# Designing a minibinder against a helical face of a DUF2383 protein

A helix that displays small alanines between bulky hydrophobic side chains poses a problem of fit: a binder must cover an uneven, greasy surface while accommodating the polar groups around it. That was the site here, on a DUF2383 domain-containing protein from Alphaproteobacteria.

Target sequence: MADTRTLQGLTQATYDTLAAYRSAHEAAHTGALEQTLERRISERTRTVNLLNDALEKRGGTRIDDASATAQAEGLIHAITDAFQDGDEAAAHRIENAETELCERYDKALADQTLDTSTRTTIERAAREVREGESFSHVLERQYG

Starting three-helix binder: MTEEERERLRRRLEVIQDVVDPERPKNFPAWLEAGEIFLEGVRQGDPKMLAYKEEAERVYEKVTA

Predicted structure:
Amino acid sequence: MADTRTLQGLTQATYDTLAAYRSAHEAAHTGALEQTLERRISERTRTVNLLNDALEKRGGTRIDDASATAQAEGLIHAITDAFQDGDEAAAHRIENAETELCERYDKALADQTLDTSTRTTIERAAREVREGESFSHVLERQYG
Amino acid sequence: MTEEERERLRRRLEVIQDVVDPERPKNFPAWLEAGEIFLEGVRQGDPKMLAYKEEAERVYEKVTA
Repeated sequence: MADTRTLQGLTQATYDTLAAYRSAHEAAHTGALEQTLERRISERTRTVNLLNDALEKRGGTRIDDASATAQAEGLIHAITDAFQDGDEAAAHRIENAETELCERYDKALADQTLDTSTRTTIERAAREVREGESFSHVLERQYG
Repeated sequence: MTEEERERLRRRLEVIQDVVDPERPKNFPAWLEAGEIFLEGVRQGDPKMLAYKEEAERVYEKVTA
């Protein structure tokens, strides 16, 4: 049960980054950035599906909506973005979201009591999450 | 929109902002400026600002449920 809660929390956090990506995509003005964000959304969606499949197998409920906090963040950012460079705002928000998510994965994987199946699933998801964080720094340097 | 409606919406945005960053001072210069421009856009019937108003009402319901 503790492993299911860990997986549920990571799945929610991973899902919440899709809200950040969609908000960033709406703010972005440069076509290359928009296309990049579409690819990142697709990749992250597959990661969320992998996590949700594992969560469901353990008797958990699939995560299919952003948390209230992530929705609040999206709204606040949308209001403030109306008065800033949309590409810069998008890049900054993605970097912040990805860095924070990567830290959550690191903390979860530090738990030596995770069963093998849960650990393997989280490690598979972490591969894409770490690649996403690395790429988010590139975006920040280019558009930020 | 009436002044009462404007003030109600402002207070709801403050509740939403507190969810995002409860330790931040209430009167952030940038947030205050963006908020006033948003409220004026709603008053003027700007379609984008009206859509954000509707979203704010939905988010407010979620964060206060």

All structures and binding outcomes here were predicted computationally, not measured. Each variant was made from the best design so far. Target residues are labelled as such, and all others belong to the binder.

## The helical face and its ends

The first variant combined I37R and Y52F. I37, on helix 2, had rested against target F83, and Y52, on helix 3, against target A78. Predicted affinity increased, and both substitutions were kept. R37 still met target F83, while F52 reached target L75, A78 and I79. Broader hydrophobic packing may have helped, though neither substitution was tested alone.

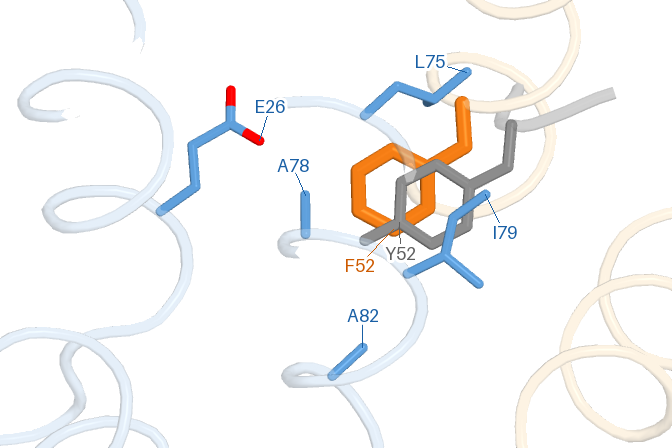
Y52F near target L75, A78 and I79, with the old side chain gray, the new one orange and target residues blue. Each close-up shows one of several predicted models, with close polar atoms joined by dashes; the description keeps to bonds found in a majority of the models.

Next came R37A, at the contact with target F83, and V59E, replacing a helix 3 valine against target Q71 and A72. This variant scored far below the best design so far. A37 retained its contact, but E59 met target L75 instead, and helix 1 lost some packing. Placing a carboxylate against leucine was probably costly.

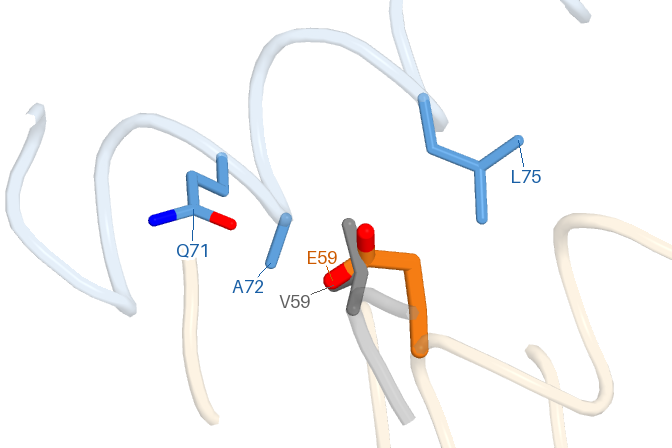
V59E beside target Q71, A72 and L75.

Q17K changed a helix 1 contact with target I76, and V63E a helix 3 contact with target A68. The pair was predicted to weaken binding. K17 only grazed its partner, while E63 stayed on the alanine, where a charge may have fitted less well than valine.

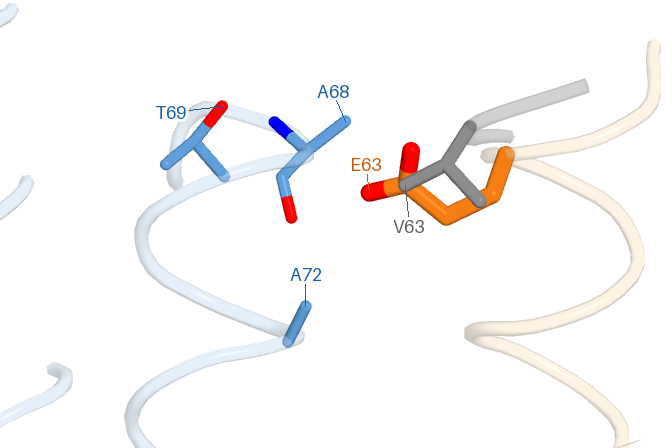
V63E beside target A68, T69 and A72.

F38L and F52A replaced two aromatic rings: F38 on helix 2 had covered target I79 and F83, and F52 target L75, A78 and I79. The modelled interface deteriorated sharply. L38 kept only target I79, A52 hardly reached the surface, and the binder shifted. The rings likely supplied bulk that seated it.

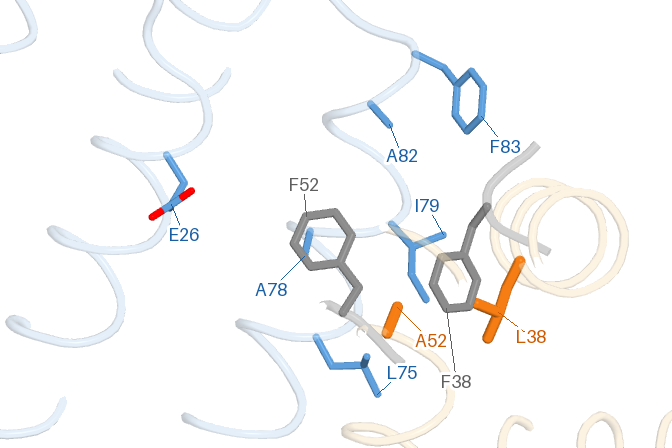
F52A and F38L around target L75, A78, I79 and F83.

V19K altered a helix 1 contact with target A72, while R37I restored isoleucine at target F83. Predicted affinity fell steeply, and the binder could not be placed reliably. Since the starting design had accommodated I37, lysine beside a nonpolar alanine was the likelier problem.

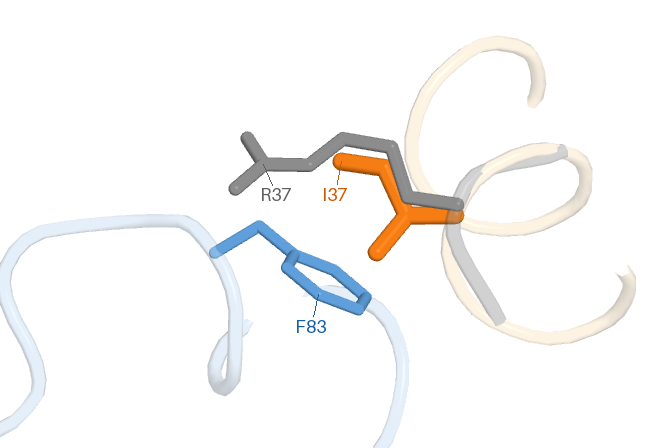
R37I by target F83, overlaid on the earlier design's pose.

## Around target L75 and the polar rim

L13K replaced a helix 1 leucine that brushed target I76 and I79, and E55S shortened a helix 3 residue lying on target L75. Together they were expected to hurt badly. No dependable binding arrangement emerged. Charge near the hydrophobic strip or lost packing at position 55 could have been responsible.

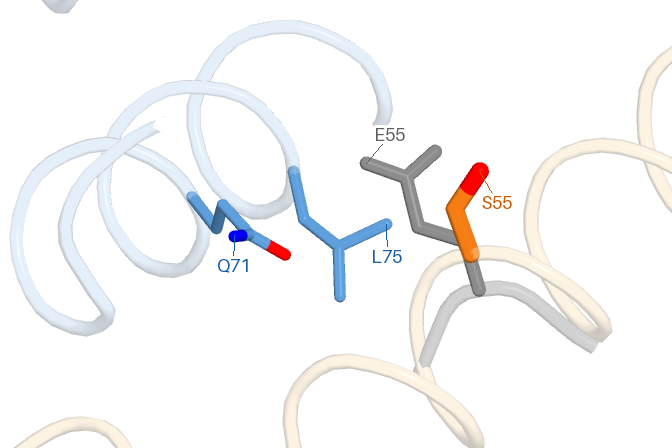
E55S near target Q71 and L75, overlaid on the earlier design's pose.

V20R was paired with E55W. V20 on helix 1 had touched target A72, E73 and I76, and E55 target L75. The modelled interface improved, and both were carried forward. R20 kept the same partners, while W55 spread across target S23, E26, G74, L75 and A78. The indole plausibly filled space left by the small glycine and alanine. Arginine may also have suited the acidic neighbour, although no salt bridge appeared.

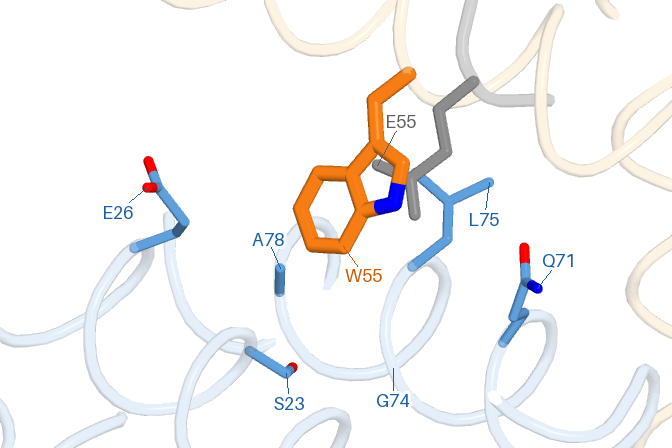
E55W among target S23, E26, G74, L75 and A78.

R37W put an indole at the target F83 contact. Its partner K62I replaced a helix 3 lysine that formed a salt bridge with target D65 and lay against target A68 and Q71. Binding was predicted to weaken greatly, with no trustworthy placement. Isoleucine cannot form that salt bridge, and tryptophan may also have been too bulky.

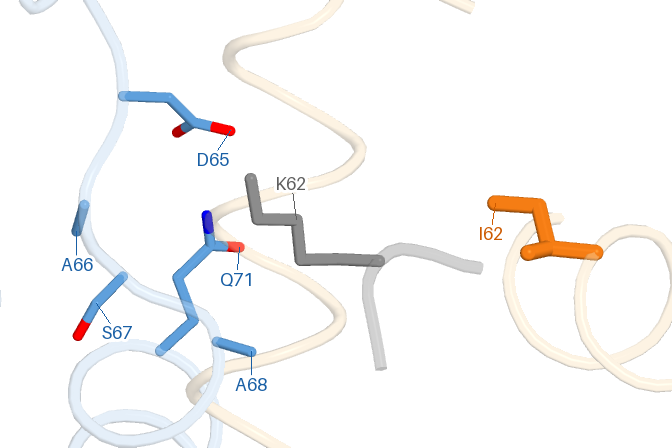
K62I near target D65, A68 and Q71, overlaid on the earlier design's pose.

On helix 2, A30G changed a residue skimming target Q84, and R37L the one against target F83. The variant scored far lower, and its position on the target was uncertain. Glycine may have loosened the helix, or leucine may have suited this edge less well than arginine.

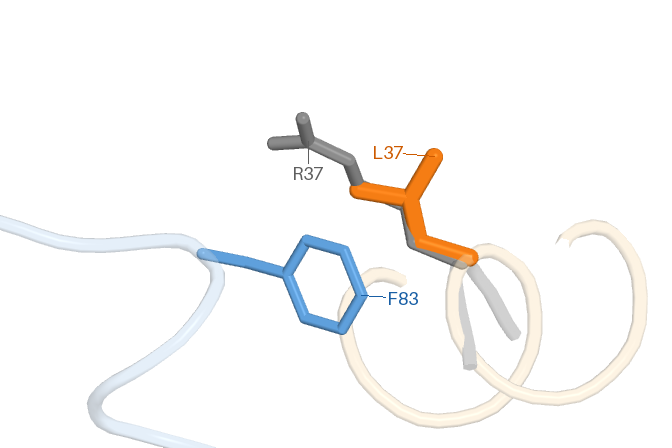
R37L by target F83, overlaid on the earlier design's pose.

F52Y added a hydroxyl to a ring now touching target E26, A78 and I79, while V59H replaced a valine against target Q71 and L75. Predicted affinity dropped heavily, leaving no reliable contacts to inspect. Either substitution could have brought unwelcome size and polarity into closely packed space.

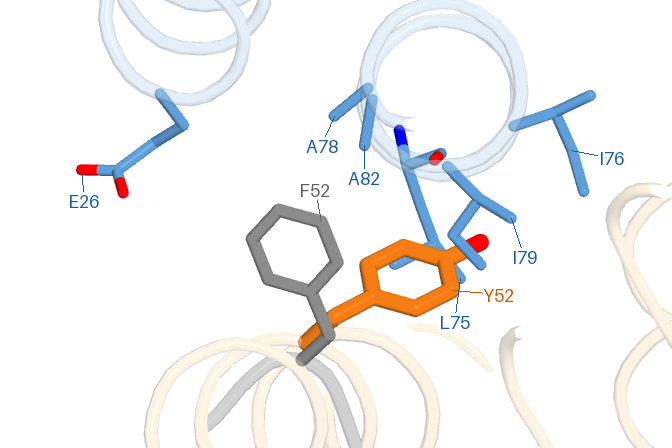
F52Y near target E26, A78 and I79, overlaid on the earlier design's pose.

L13I came with W55I. L13 had only brushed target L75, I76 and I79, whereas W55 had covered target S23, E26, G74, L75 and A78. The modelled interface deteriorated greatly. I13 made the same faint contacts, but I55 held only target L75, pointing to lost indole coverage as the likely cause.

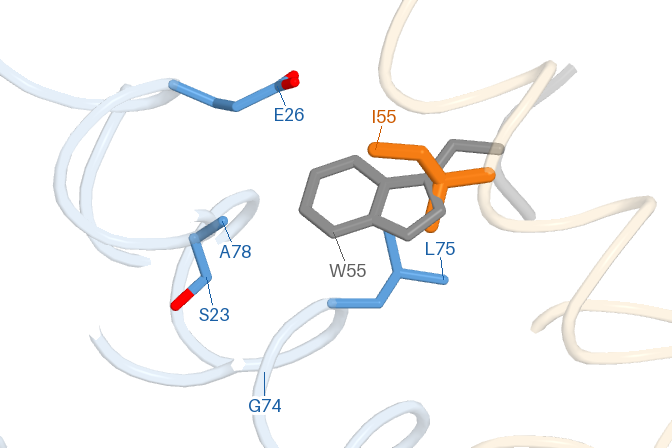
W55I among target S23, E26, G74, L75 and A78.

## The patch around target I79 and F83

F28H changed a loop residue with no consistent target contact, and F52Y again modified the ring against target E26, A78 and I79. This variant scored above the best design so far and replaced it. Y52 kept those partners and H28 made no lasting contact, so the contacts did not readily explain the gain. Tyrosine's acceptance here suggested that V59H had caused the earlier drop.

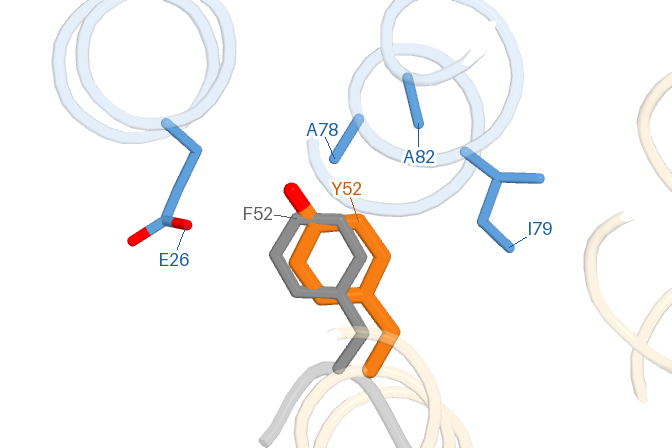
F52Y beside target E26, A78, I79 and A82.

Q17R and W31M both altered contacts with target I76, and W31 on helix 2 had also covered target T80. The pair was expected to hurt severely. No convincing complex emerged, perhaps because flexible methionine could not replace a broad, rigid ring, though R17 may have contributed.

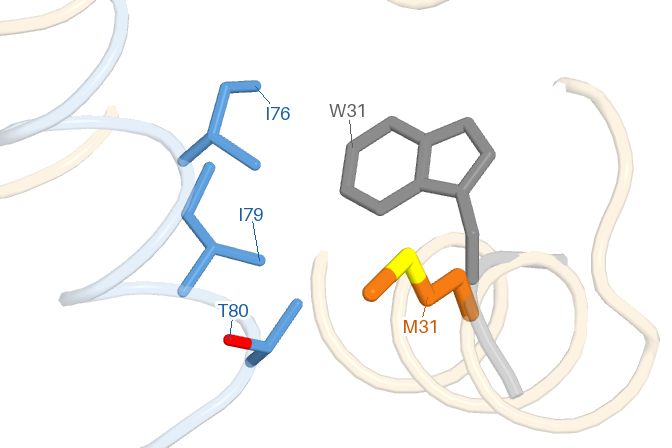
W31M near target I76, I79 and T80, overlaid on the earlier design's pose.

A34G removed a helix 2 methyl group from against target T80, and F38W enlarged the ring on target I79 and F83. Predicted affinity decreased sharply, without a well-defined binding mode. A more flexible helix and crowding by the indole were both plausible causes.

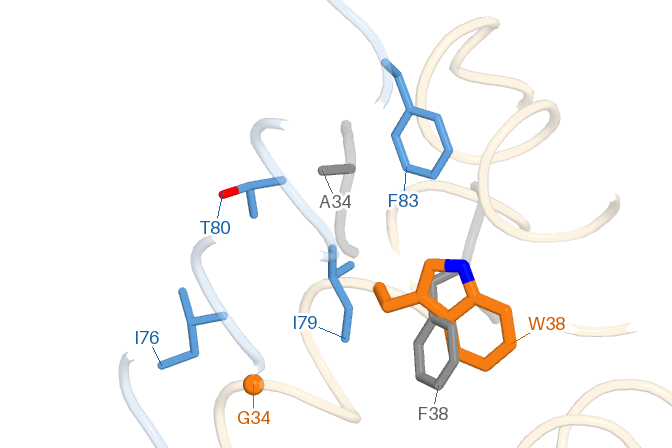
F38W and A34G around target I76, I79, T80 and F83.

M49G and V59A trimmed helix 3, where M49 had lightly touched target A82 and F83, and V59 had sat against target Q71, A72 and L75. The result scored far below the best design so far and could not be positioned with confidence. Lost valine packing or glycine's low helix propensity might explain it.

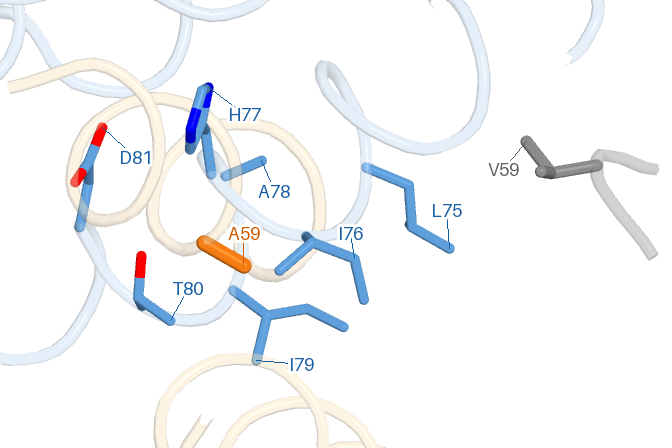
V59A with target residues L75 through D81, overlaid on the earlier design's pose.

## Helix 1 along target A72 and I76

V19I enlarged a residue by then only grazing target A68, T69 and A72, and R37K swapped the basic side chain on target F83. Binding was predicted to weaken. I19 remained peripheral and K37 kept its partner, but V59 lost target A72 and K62 lost target A68, suggesting an indirect effect on helix 3.

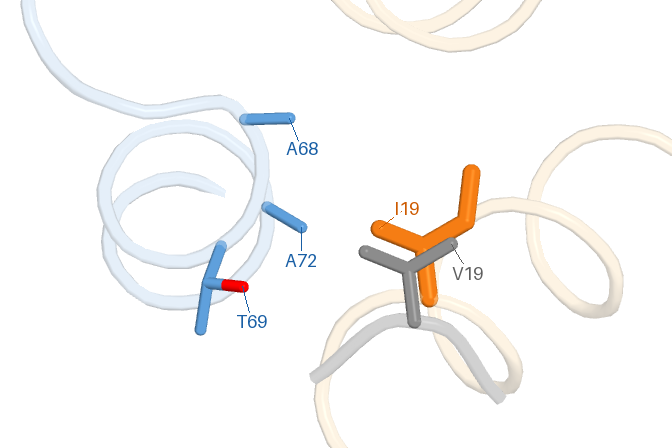
V19I beside target A68, T69 and A72.

R20L replaced the arginine on target A72, E73 and I76, alongside F38W at target I79 and F83. A large decrease in predicted affinity followed. Both positions kept their partners and L20 added target T69, so lost contacts were not the explanation. Both variants containing W38 fared badly, hinting at poor fit, but removing a positive charge near target E73 could also have mattered.

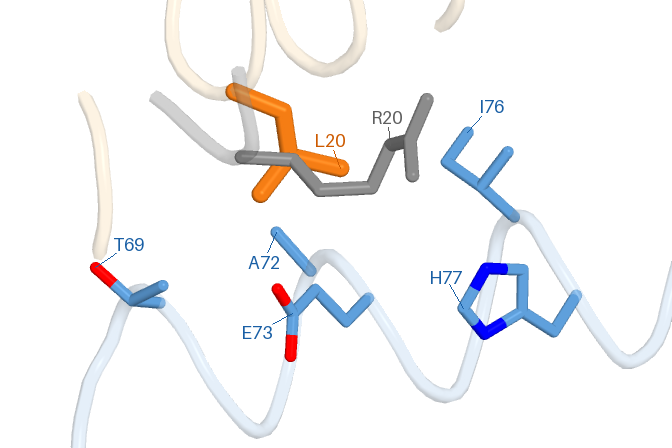
R20L among target T69, A72, E73 and I76.

I16R changed the helix 1 isoleucine nestled among target A72, L75 and I76, while F38Y added a hydroxyl near target I79 and F83. This was predicted to weaken binding drastically, and no credible placement remained. Burying a charge among those nonpolar residues was a likely penalty, though Y38 was not tested separately.

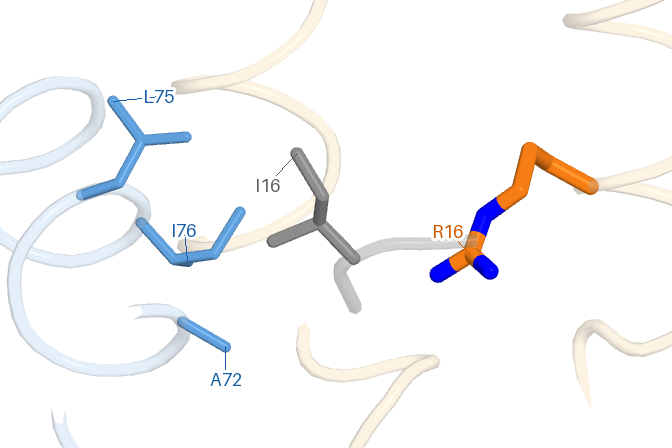
I16R near target A72, L75 and I76, overlaid on the earlier design's pose.

I16L reshaped that same contact with target A72, L75 and I76, and W55K replaced the indole over target G74, L75 and A78. The modelled interface became far worse. L16 retained only target I76, K55 scarcely reached target E26 and L75, and both A56 and V59 lost target L75. Uncovering that leucine probably outweighed a regained hydrogen bond from K62 to target Q71.

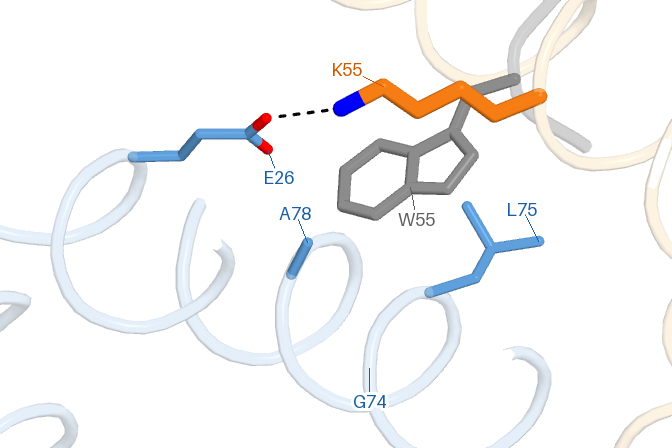
W55K beside target E26, G74, L75 and A78.

## The whole interface

The best design overall was the variant that introduced F28H and F52Y, and it scored far above the start. It carried V20R, F28H, I37R and E55W, with position 52 back at its original tyrosine.

Final sequence: MTEEERERLRRRLEVIQDVRDPERPKNHPAWLEAGERFLEGVRQGDPKMLAYKEWAERVYEKVTA

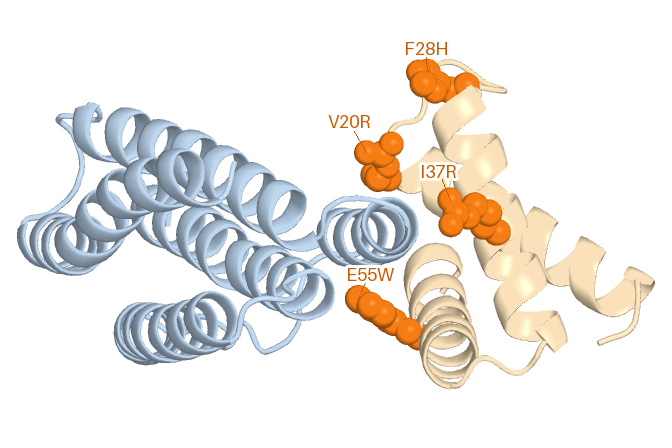
The final complex, with the target pale blue, the binder pale orange and side chains that differ from the start as orange spheres.

The predictions favored close nonpolar coverage of target A72, L75, I76, I79 and F83. In the confidently modelled final complex, branched I16 and V59 flanked target A72 and L75, W31 and small A34 met target T80, and F38 covered target I79 and F83. Position 52 accepted phenylalanine or tyrosine. At position 55, a broad tryptophan over target G74, L75 and A78 had the clearest structural case among the retained substitutions.

Around the rim, the predictions favored long polar side chains: Q17 on target I76, R20 by target E73, R37 on target F83, and K62 paired with target D65. Nearby, nonpolar V63 covered target A68.

They disfavored variants with charges at positions 13, 16, 19, 59 or 63, glycine in the helices, smaller replacements for the interface aromatics, or larger rings at 38. Because substitutions always came in pairs, these preferences for individual positions remained inferences.